# Reading swaps in a nanobody against a TipAS domain

The target is a TipAS antibiotic-recognition domain-containing protein from Actinomycetes.

Target sequence: MTDARAGVRPGSAAANELAERHRASVGAYFDCAHSMQVCLGRPFVTDPGYRAFYDGVAPGLAVWLRDVVDANARAHGVDPEAAVWE

Starting nanobody, numbered sequentially along the chain: QVQLQESGGGLVQAGGSLRLSCAASGRSVRNYPMGWFRQAPGKEREFVATVFPNPDKTVYADFVKGRFTLSRDNAKNMVYLQMNSLKPEDTAVYYCGAQLSLTGLDDPSGYNYWGQGTQVTVSS

Computed backbone of the complex, before any changes:
């Protein structure tokens, strides 16, 4: 099991780069600000379908993904607890 | 465990309109990208439109050119496709899909749940 827990921590450079690649892929469809990406990350842990899907891939992956998105937003000057969809 | 059921297809003359519905059950789909795809005989499943959630943002295939409007009613757990100015080349089975993988919105391989489809036939 290679996974998010094996050394790619939320807030690390590697994790921030993953978050930016995800934001860019959504950006192919609409402009995705960091605050919007935070809003997209909240259902990973609050929605039972997303939680079951990602935790089925690897234990703890849903929470890790939310944490990665939030930490990247902080690195770009966005408070995840105050983030709203622009 | 999401079940999707399309309805509203039928036979219509060119220039006419149809409204397709996708009823979701088993779980709320408000947090998932929901899309419409179509498949004509002998062709691969083709992207039509998808709504990205929270808030709803809609993406359309280029061939739509403003003729179709996708909307969502989360209270009823329903997704709709209003199809206007229909052409014979719009003839196909139309499928509703839901995505959990959050990959390409226009890629049918990224959709985890599908309905059985509803036939739309546009006569000249």
């Amino acid at each position: 099991m290679t996974d998010a827990r094996a050394g790619v921590r939320p807030g690390s450079a590697a994790a921030n780069e993953l978050a930016e690649r995800h934001r860019a892929s959504v950006g192919a469809y609409f402009d995705c600000a960091h605050s919007m990406q935070v809003c997209l990350g909240r259902p990973f842990v609050t929605d039972p379908g997303y939680r079951a899907f990602y935790d089925g891939v690897a234990p703890g992956l849903a929470v890790w993904l939310r944490d990665v998105v939030d930490a990247n937003a902080r690195a770009h000057g966005v408070d995840p607890e105050a983030a709203v969809w622009e | 465990q999401v079940q999707l059921q399309e309805s509203g297809g039928g036979l219509v003359q060119a220039g006419g309109s149809l409204r397709l519905s996708c009823a979701a059950s088993g779980r709320s789909v408000r947090n998932y990208p929901m899309g419409w795809f179509r498949q004509a005989p002998g062709k691969e499943r083709e992207f039509v439109a998808t709504v990205f959630p929270n808030p709803d943002k809609t993406v359309y295939a280029d061939f739509v050119k403003g003729r179709f409007t996708l909307s969502r009613d989360n209270a009823k757990n329903m997704v709709y496709l209003q199809m206007n100015s229909l052409k014979p080349e719009d003839t196909a089975v139309y499928y509703c899909g839901a995505q959990l993988s959050l990959t390409g919105l226009d890629d049918p391989s990224g959709y985890n749940y599908w309905g059985q489809g509803t036939q739309v036939t546009v006569s000249s």

No experiment stands behind these structures or binding outcomes; all are predictions.

## Leu102 to Ser

Binder Leu102, in CDR3, rests against target Phe44 and Tyr50. True or false: swapping it for Ser weakens predicted binding?

False; predicted binding barely shifts, and the starting design remains the parent. Ser102 hydrogen-bonds to target Tyr54, which may offset the lost packing.

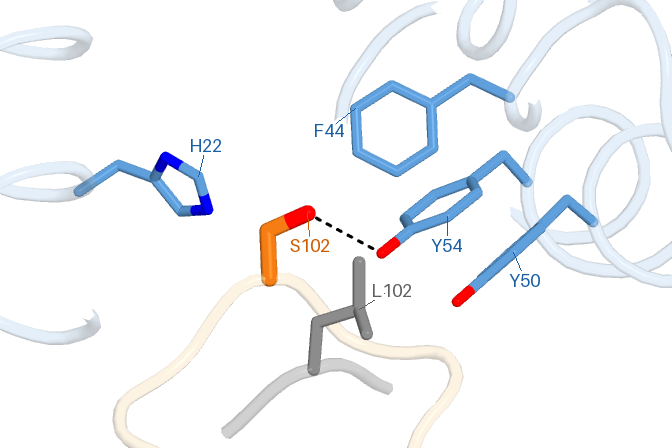
Leu102 to Ser, old side chain gray and new orange, with target Phe44, Tyr50 and Tyr54 in blue. The close-ups each come from a single predicted structure, whose polar contacts are dashed; a bond that most other predictions lack is treated as absent in the text.

## Asn31 to Trp

Binder Asn31, in CDR1, touches target Pro43 and hydrogen-bonds to Asp47, with a backbone bond to Tyr50. In which direction does Trp push predicted binding?

Nowhere much, so the parent stays. Trp31 loses the Asp47 hydrogen bond but keeps the other contacts, suggesting that bond is replaceable.

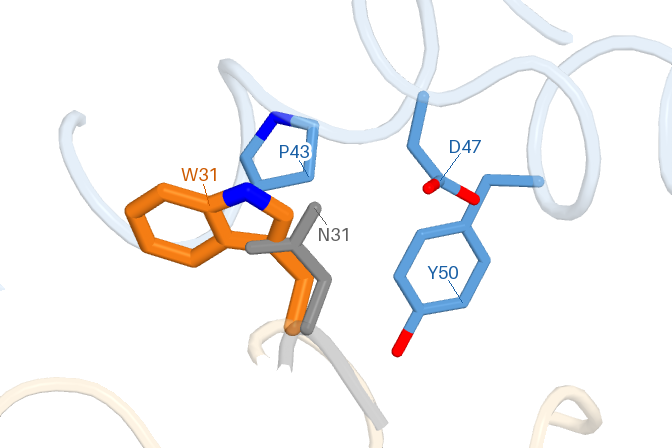
Asn31 to Trp, with target Pro43, Asp47 and Tyr50.

## Leu102 to Gly

What happens when binder Leu102, lying against target Phe44 and Tyr50, becomes Gly?

Predicted binding goes down, and the swap is dropped. No reliable pose emerges. Since Ser is tolerated, Gly may loosen the loop or remove packing without compensation.

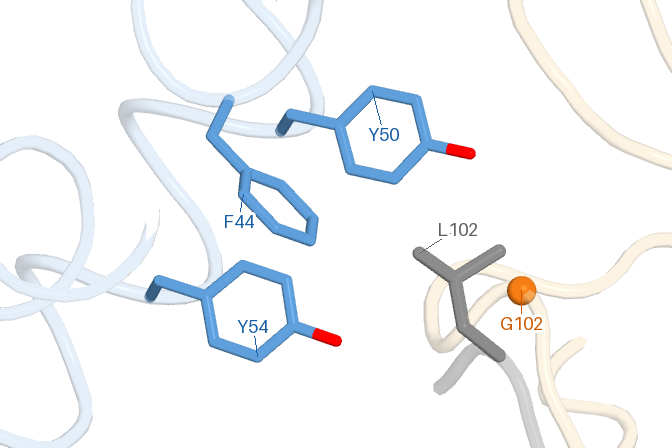
Leu102 to Gly, with target Phe44, Tyr50 and Tyr54.

## Asn54 to Tyr, Ser101 to Gly, Leu102 to Ser

Binder Asn54, in CDR2, grazes target Trp85. Binder Ser101 contacts target Phe53 and Tyr54, and Leu102 meets target Phe44 and Tyr50. Does swapping them for Tyr, Gly and Ser weaken the modelled interaction?

No, it is predicted to tighten, and this becomes the parent. Binder Tyr54 settles against target Trp85, while Gly101 and Ser102 make only faint contact. Binder Arg27 and Leu100 gain target Pro48 and Gly49, respectively. Aromatic packing may help, but no single swap can take the credit.

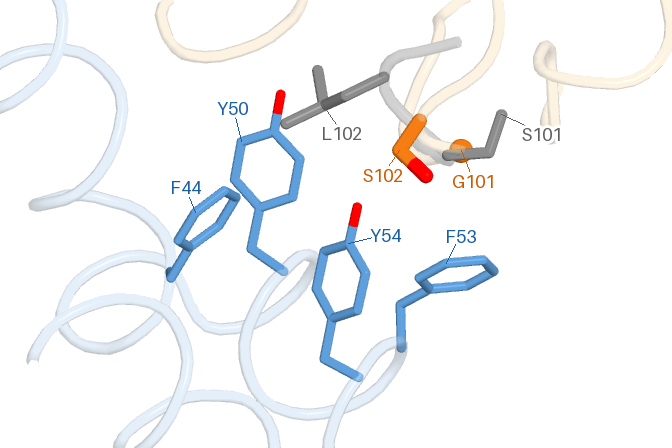
Leu102 to Ser and Ser101 to Gly, with target Phe44, Tyr50, Phe53 and Tyr54.

## Asn112 to Thr

Binder Asn112, in CDR3, leans on target Phe53. True or false: Thr here weakens predicted binding?

False; it hardly moves, and the parent is kept. Thr112 only brushes Phe53, while binder Ser102 gains a backbone hydrogen bond to target Tyr54, perhaps an even trade.

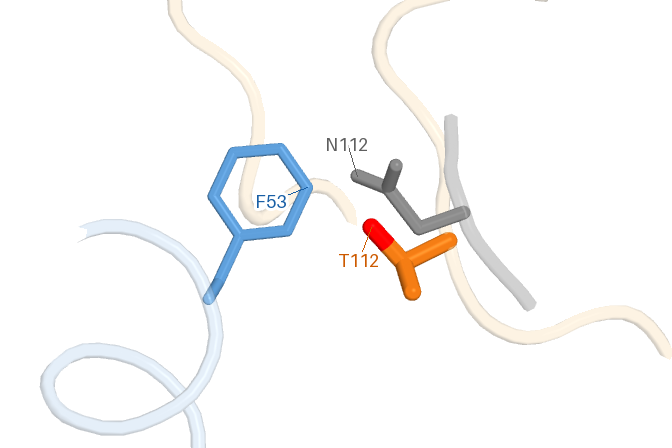
Asn112 to Thr, with target Phe53.

## Pro33 to Ile

Binder Pro33, in CDR1, scarcely reaches target Tyr50. Which way does Ile push predicted binding?

Upward, making this the parent. Ile33 also only grazes Tyr50. Binder Arg27 and Asp106 gain packing on target Gly49 and Tyr29, while binder Tyr32 and Leu100 lose target Asp47 and Gly49, respectively. These mixed changes do not explain the gain.

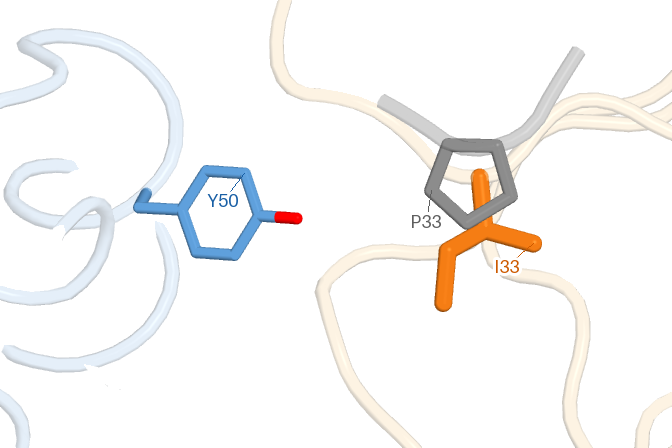
Pro33 to Ile, with target Tyr50.

## Tyr32 to Trp, Phe52 to Tyr, Asn112 to Asp

Binder Tyr32 sits against target Tyr50, Phe52 covers target Phe30 and Leu40, and Asn112 skims target Phe53. What happens with Trp, Tyr and Asp in their places?

Predicted binding falls sharply, and the parent stands. No dependable pose is found. Larger rings may crowd the interface, though the new charge could also matter.

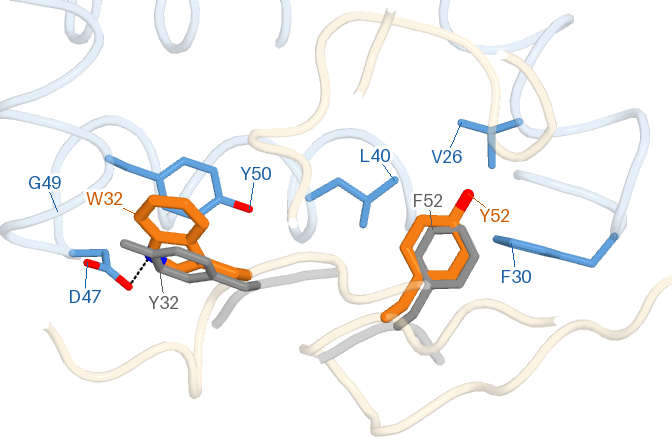
Phe52 to Tyr and Tyr32 to Trp, with target Phe30, Leu40 and Tyr50.

## Tyr54 to Leu

Binder Tyr54 lies against target Cys39 and Trp85. Does Leu weaken the modelled interaction?

Yes, so Tyr stays. Leu54 touches target Pro43 instead, suggesting that an aromatic ring better reaches and covers Trp85.

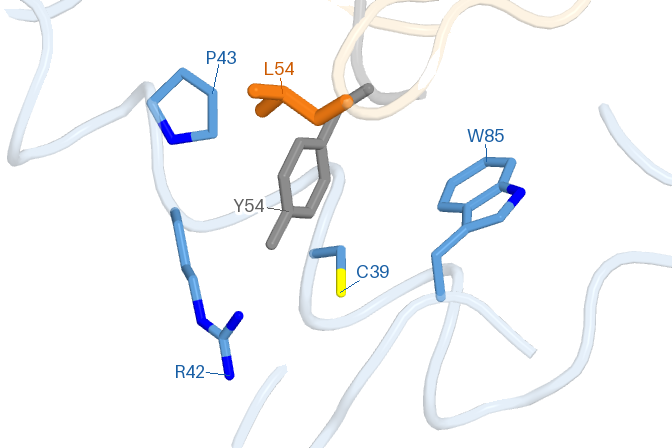
Tyr54 to Leu, with target Cys39, Pro43 and Trp85.

## Arg27 to His, Phe52 to Asn, Val59 to Gly

Binder Arg27 touches target Gly49, Phe52 meets target Phe30 and Leu40, and Val59 meets target Tyr29. True or false: His, Asn and Gly here weaken predicted binding?

True, by a wide margin, and the swaps are dropped. The variant has no convincing pose, possibly because CDR2 loses hydrophobic surface, although the effects cannot be separated.

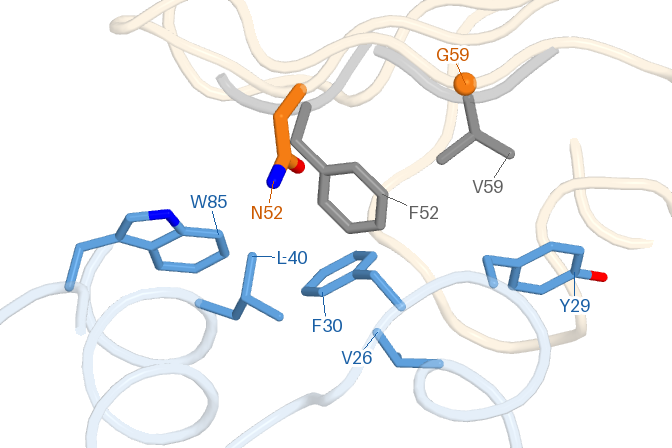
Phe52 to Asn and Val59 to Gly, laid onto the parent's pose, with target Tyr29, Phe30 and Leu40.

## Tyr32 to Met

Binder Tyr32, in CDR1, rests on target Tyr50. In which direction does Met push predicted binding?

Downward, so Tyr remains. Met32 hardly reaches Tyr50, and a new salt bridge from binder Arg27 to target Asp47 apparently cannot replace the aromatic contact.

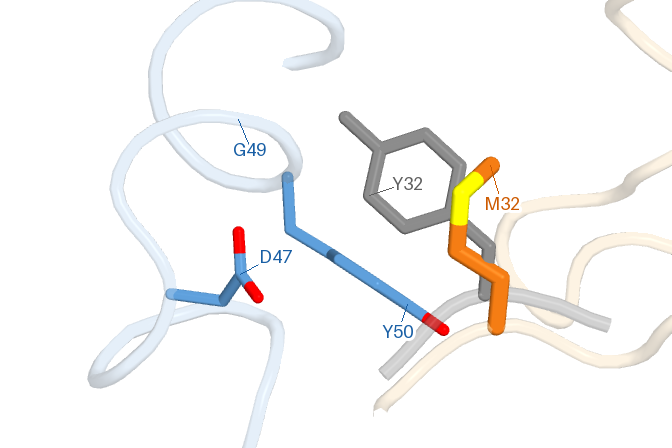
Tyr32 to Met, with target Asp47, Gly49 and Tyr50.

## Asn112 to Thr, alongside Ile33

Binder Asn112 now only brushes target Phe53. What happens with Thr in this parent?

Predicted binding goes up, and the swap is carried forward. Thr112 packs against Phe53, plausibly through its methyl group. Binder Tyr54 adds contact with target Leu40 and a hydrogen bond to the Cys39 backbone. The same swap is neutral alongside Pro33, so context seems to matter.

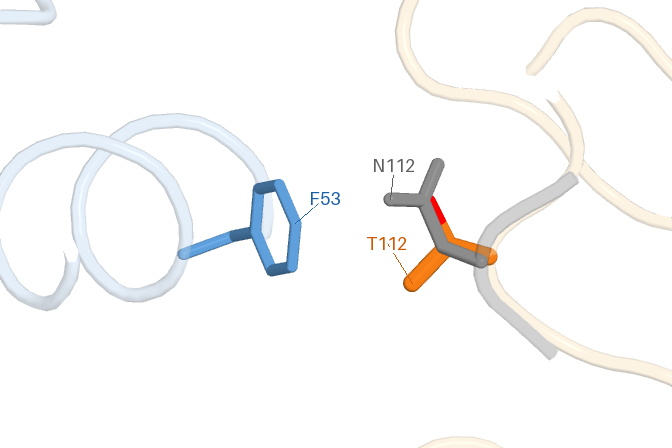
Asn112 to Thr, with target Phe53.

## Phe52 to Trp, Val59 to Arg, Leu100 to Tyr

Binder Phe52 contacts target Val26, Phe30 and Leu40; Val59 meets target Tyr29 and Phe30; Leu100 nestles among target Tyr50, Phe53 and Tyr54. Do Trp, Arg and Tyr weaken the modelled interaction?

Yes, greatly, and the parent is retained. No reliable pose appears. All three side chains grow, so together they may overfill these hydrophobic sites.

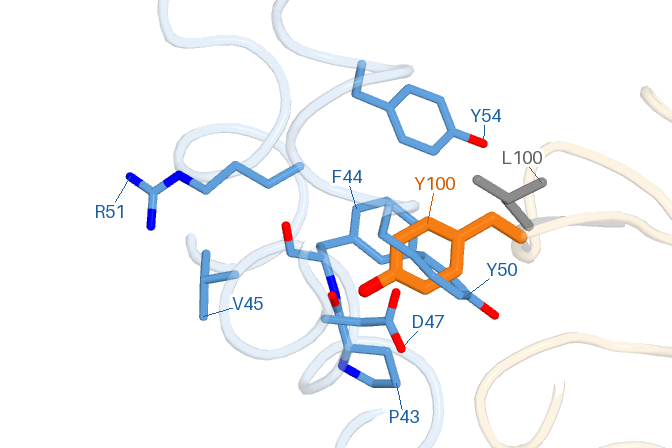
Leu100 to Tyr, laid onto the parent's pose, with target Phe44, Tyr50 and Tyr54.

## Tyr32 to Asn, Ser102 to Gly, Asp106 to Glu

Binder Tyr32 touches target Tyr50, Ser102 grazes target His22 and Tyr54, and Asp106 hydrogen-bonds to target Tyr29. True or false: Asn, Gly and Glu here weaken predicted binding?

True, severely, so none is kept. The pose is uncertain. Losing the ring at 32 and placing Gly at 102 both echo earlier setbacks, and the longer Glu may misplace a hydrogen bond.

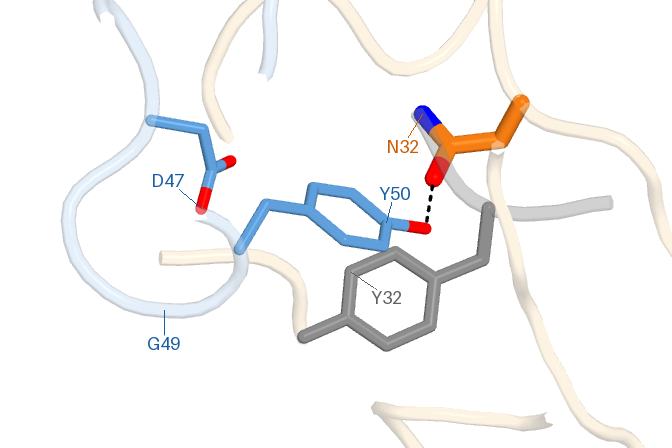
Tyr32 to Asn, with target Asp47, Gly49 and Tyr50.

## Asn31 to Asp, Tyr54 to Arg, Lys57 to Ser

Binder Asn31 hydrogen-bonds to target Asp47, binder Tyr54 covers target Cys39, Leu40 and Trp85, and Lys57 lies along target Phe30 and Trp85. Where do Asp, Arg and Ser push predicted binding?

Steeply downward, leaving the parent in place. No trustworthy pose results. Asp31 may repel Asp47, while the other swaps may strip packing from Trp85.

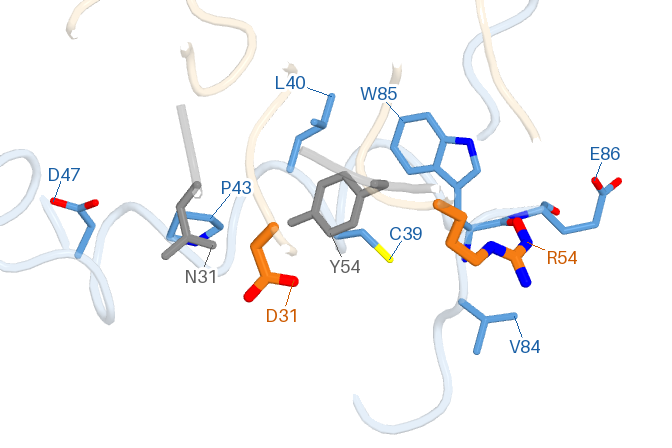
Tyr54 to Arg and Asn31 to Asp, with target Cys39, Leu40, Asp47 and Trp85.

## Arg27 to Val

Binder Arg27, in CDR1, touches target Gly49. What happens in the Val variant?

Predicted binding drops a long way, so Arg stays. Val27 makes no lasting contact. Binder Phe52, Lys57 and Gly104 lose target Leu40, Trp85 and Ser25, respectively, although binder Tyr32 and Pro53 gain target Asp47 and Leu40. Arginine's reach or charge may help seat the whole nanobody.

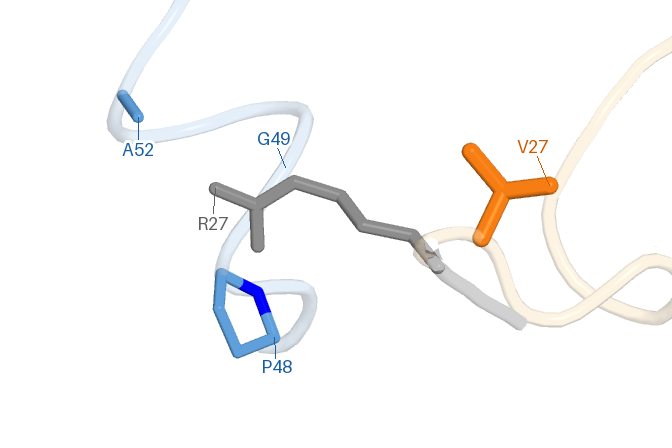
Arg27 to Val, with target Pro48, Gly49 and Ala52.

## Phe52 to His

Binder Phe52 fits against target Val26, Phe30 and Leu40. Does His weaken the modelled interaction?

Yes, drastically, and Phe is retained. No credible pose remains. A smaller, polar ring probably suits this oily patch poorly.

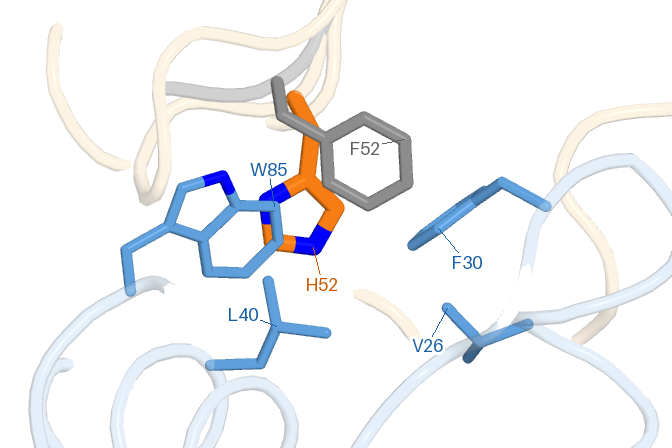
Phe52 to His, laid onto the parent's pose, with target Val26, Phe30 and Leu40.

## Arg27 to Ser, Tyr32 to Leu, Thr112 to Ile

Binder Arg27, Tyr32 and Thr112 touch target Gly49, Tyr50 and Phe53, respectively. True or false: Ser, Leu and Ile here weaken predicted binding?

True, very much so, and the parent holds. The variant cannot be placed with confidence. Earlier single swaps make positions 27 and 32 likely causes; the effect of Ile112 is unknown.

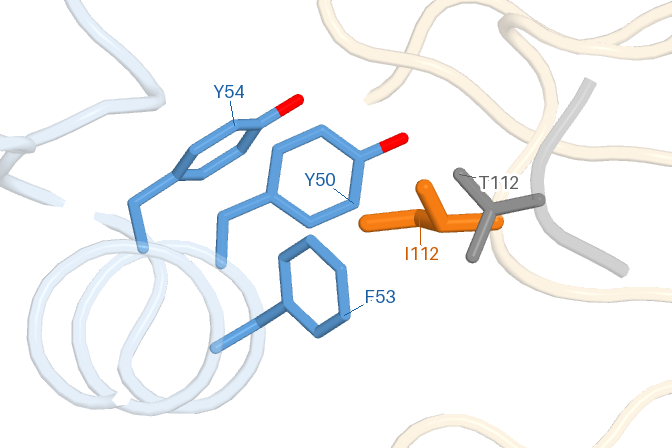
Thr112 to Ile, with target Tyr50, Phe53 and Tyr54.

## Ile33 to Leu

Binder Ile33 lightly brushes target Leu40 and Tyr50. In which direction does Leu push predicted binding?

Downward, so Ile stays. Leu33 still grazes Tyr50, and binder Leu105 gains a backbone hydrogen bond to target Tyr29. However, binder Phe52 loses target Val26, and Gly101 and Gly104 lose backbone bonds to target His22 and Ser25. Isoleucine's shape may support the neighbouring loops.

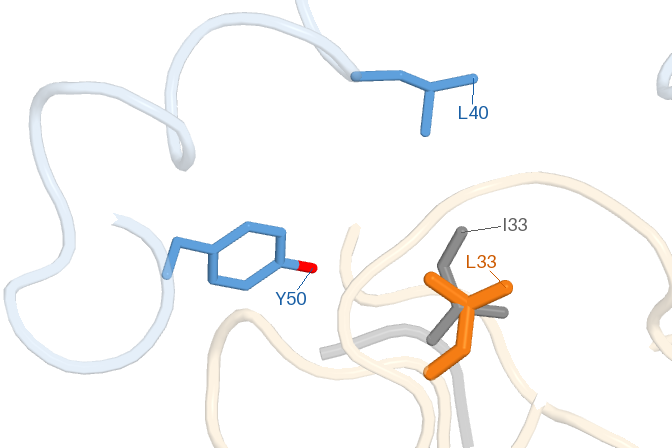
Ile33 to Leu, with target Leu40 and Tyr50.

## What the predictions favor

The best design carries Pro33 to Ile, Asn54 to Tyr, Ser101 to Gly, Leu102 to Ser and Asn112 to Thr. It is predicted to bind far better than the start, with moderate confidence in its modelled interface.

Final sequence: QVQLQESGGGLVQAGGSLRLSCAASGRSVRNYIMGWFRQAPGKEREFVATVFPYPDKTVYADFVKGRFTLSRDNAKNMVYLQMNSLKPEDTAVYYCGAQLGSTGLDDPSGYTYWGQGTQVTVSS

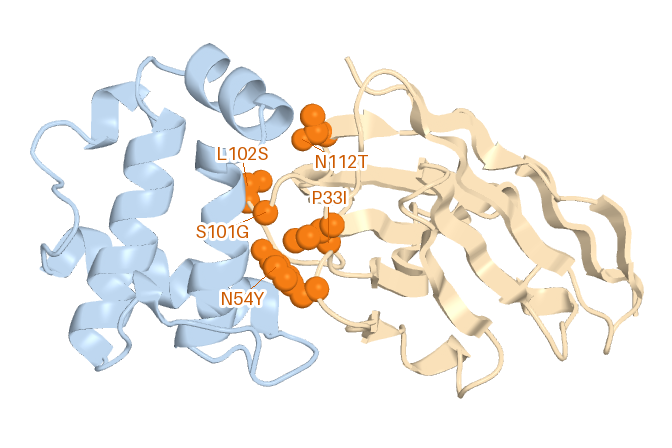
The final complex, target pale blue and binder pale orange, with changed side chains as orange spheres.

The predictions favor well-fitted hydrophobic side chains on this aromatic-rich surface: binder Phe52 on target Val26, Phe30 and Leu40, binder Tyr32 on target Tyr50, and binder Tyr54 on target Cys39 and Trp85. Binder Lys57, Val59 and Leu100 add packing, and Asp106 a hydrogen bond, though none is tested alone.

Elsewhere in the binder, they favor the long, charged Arg27 and the beta-branched pair Ile33 and Thr112. Position 31 tolerates Trp, and 102 accepts Leu or Ser. They argue against His at 52, losing the rings at 32 or 54, shortening Arg27, Leu at 33, Gly at 102, and enlarging several packed residues at once.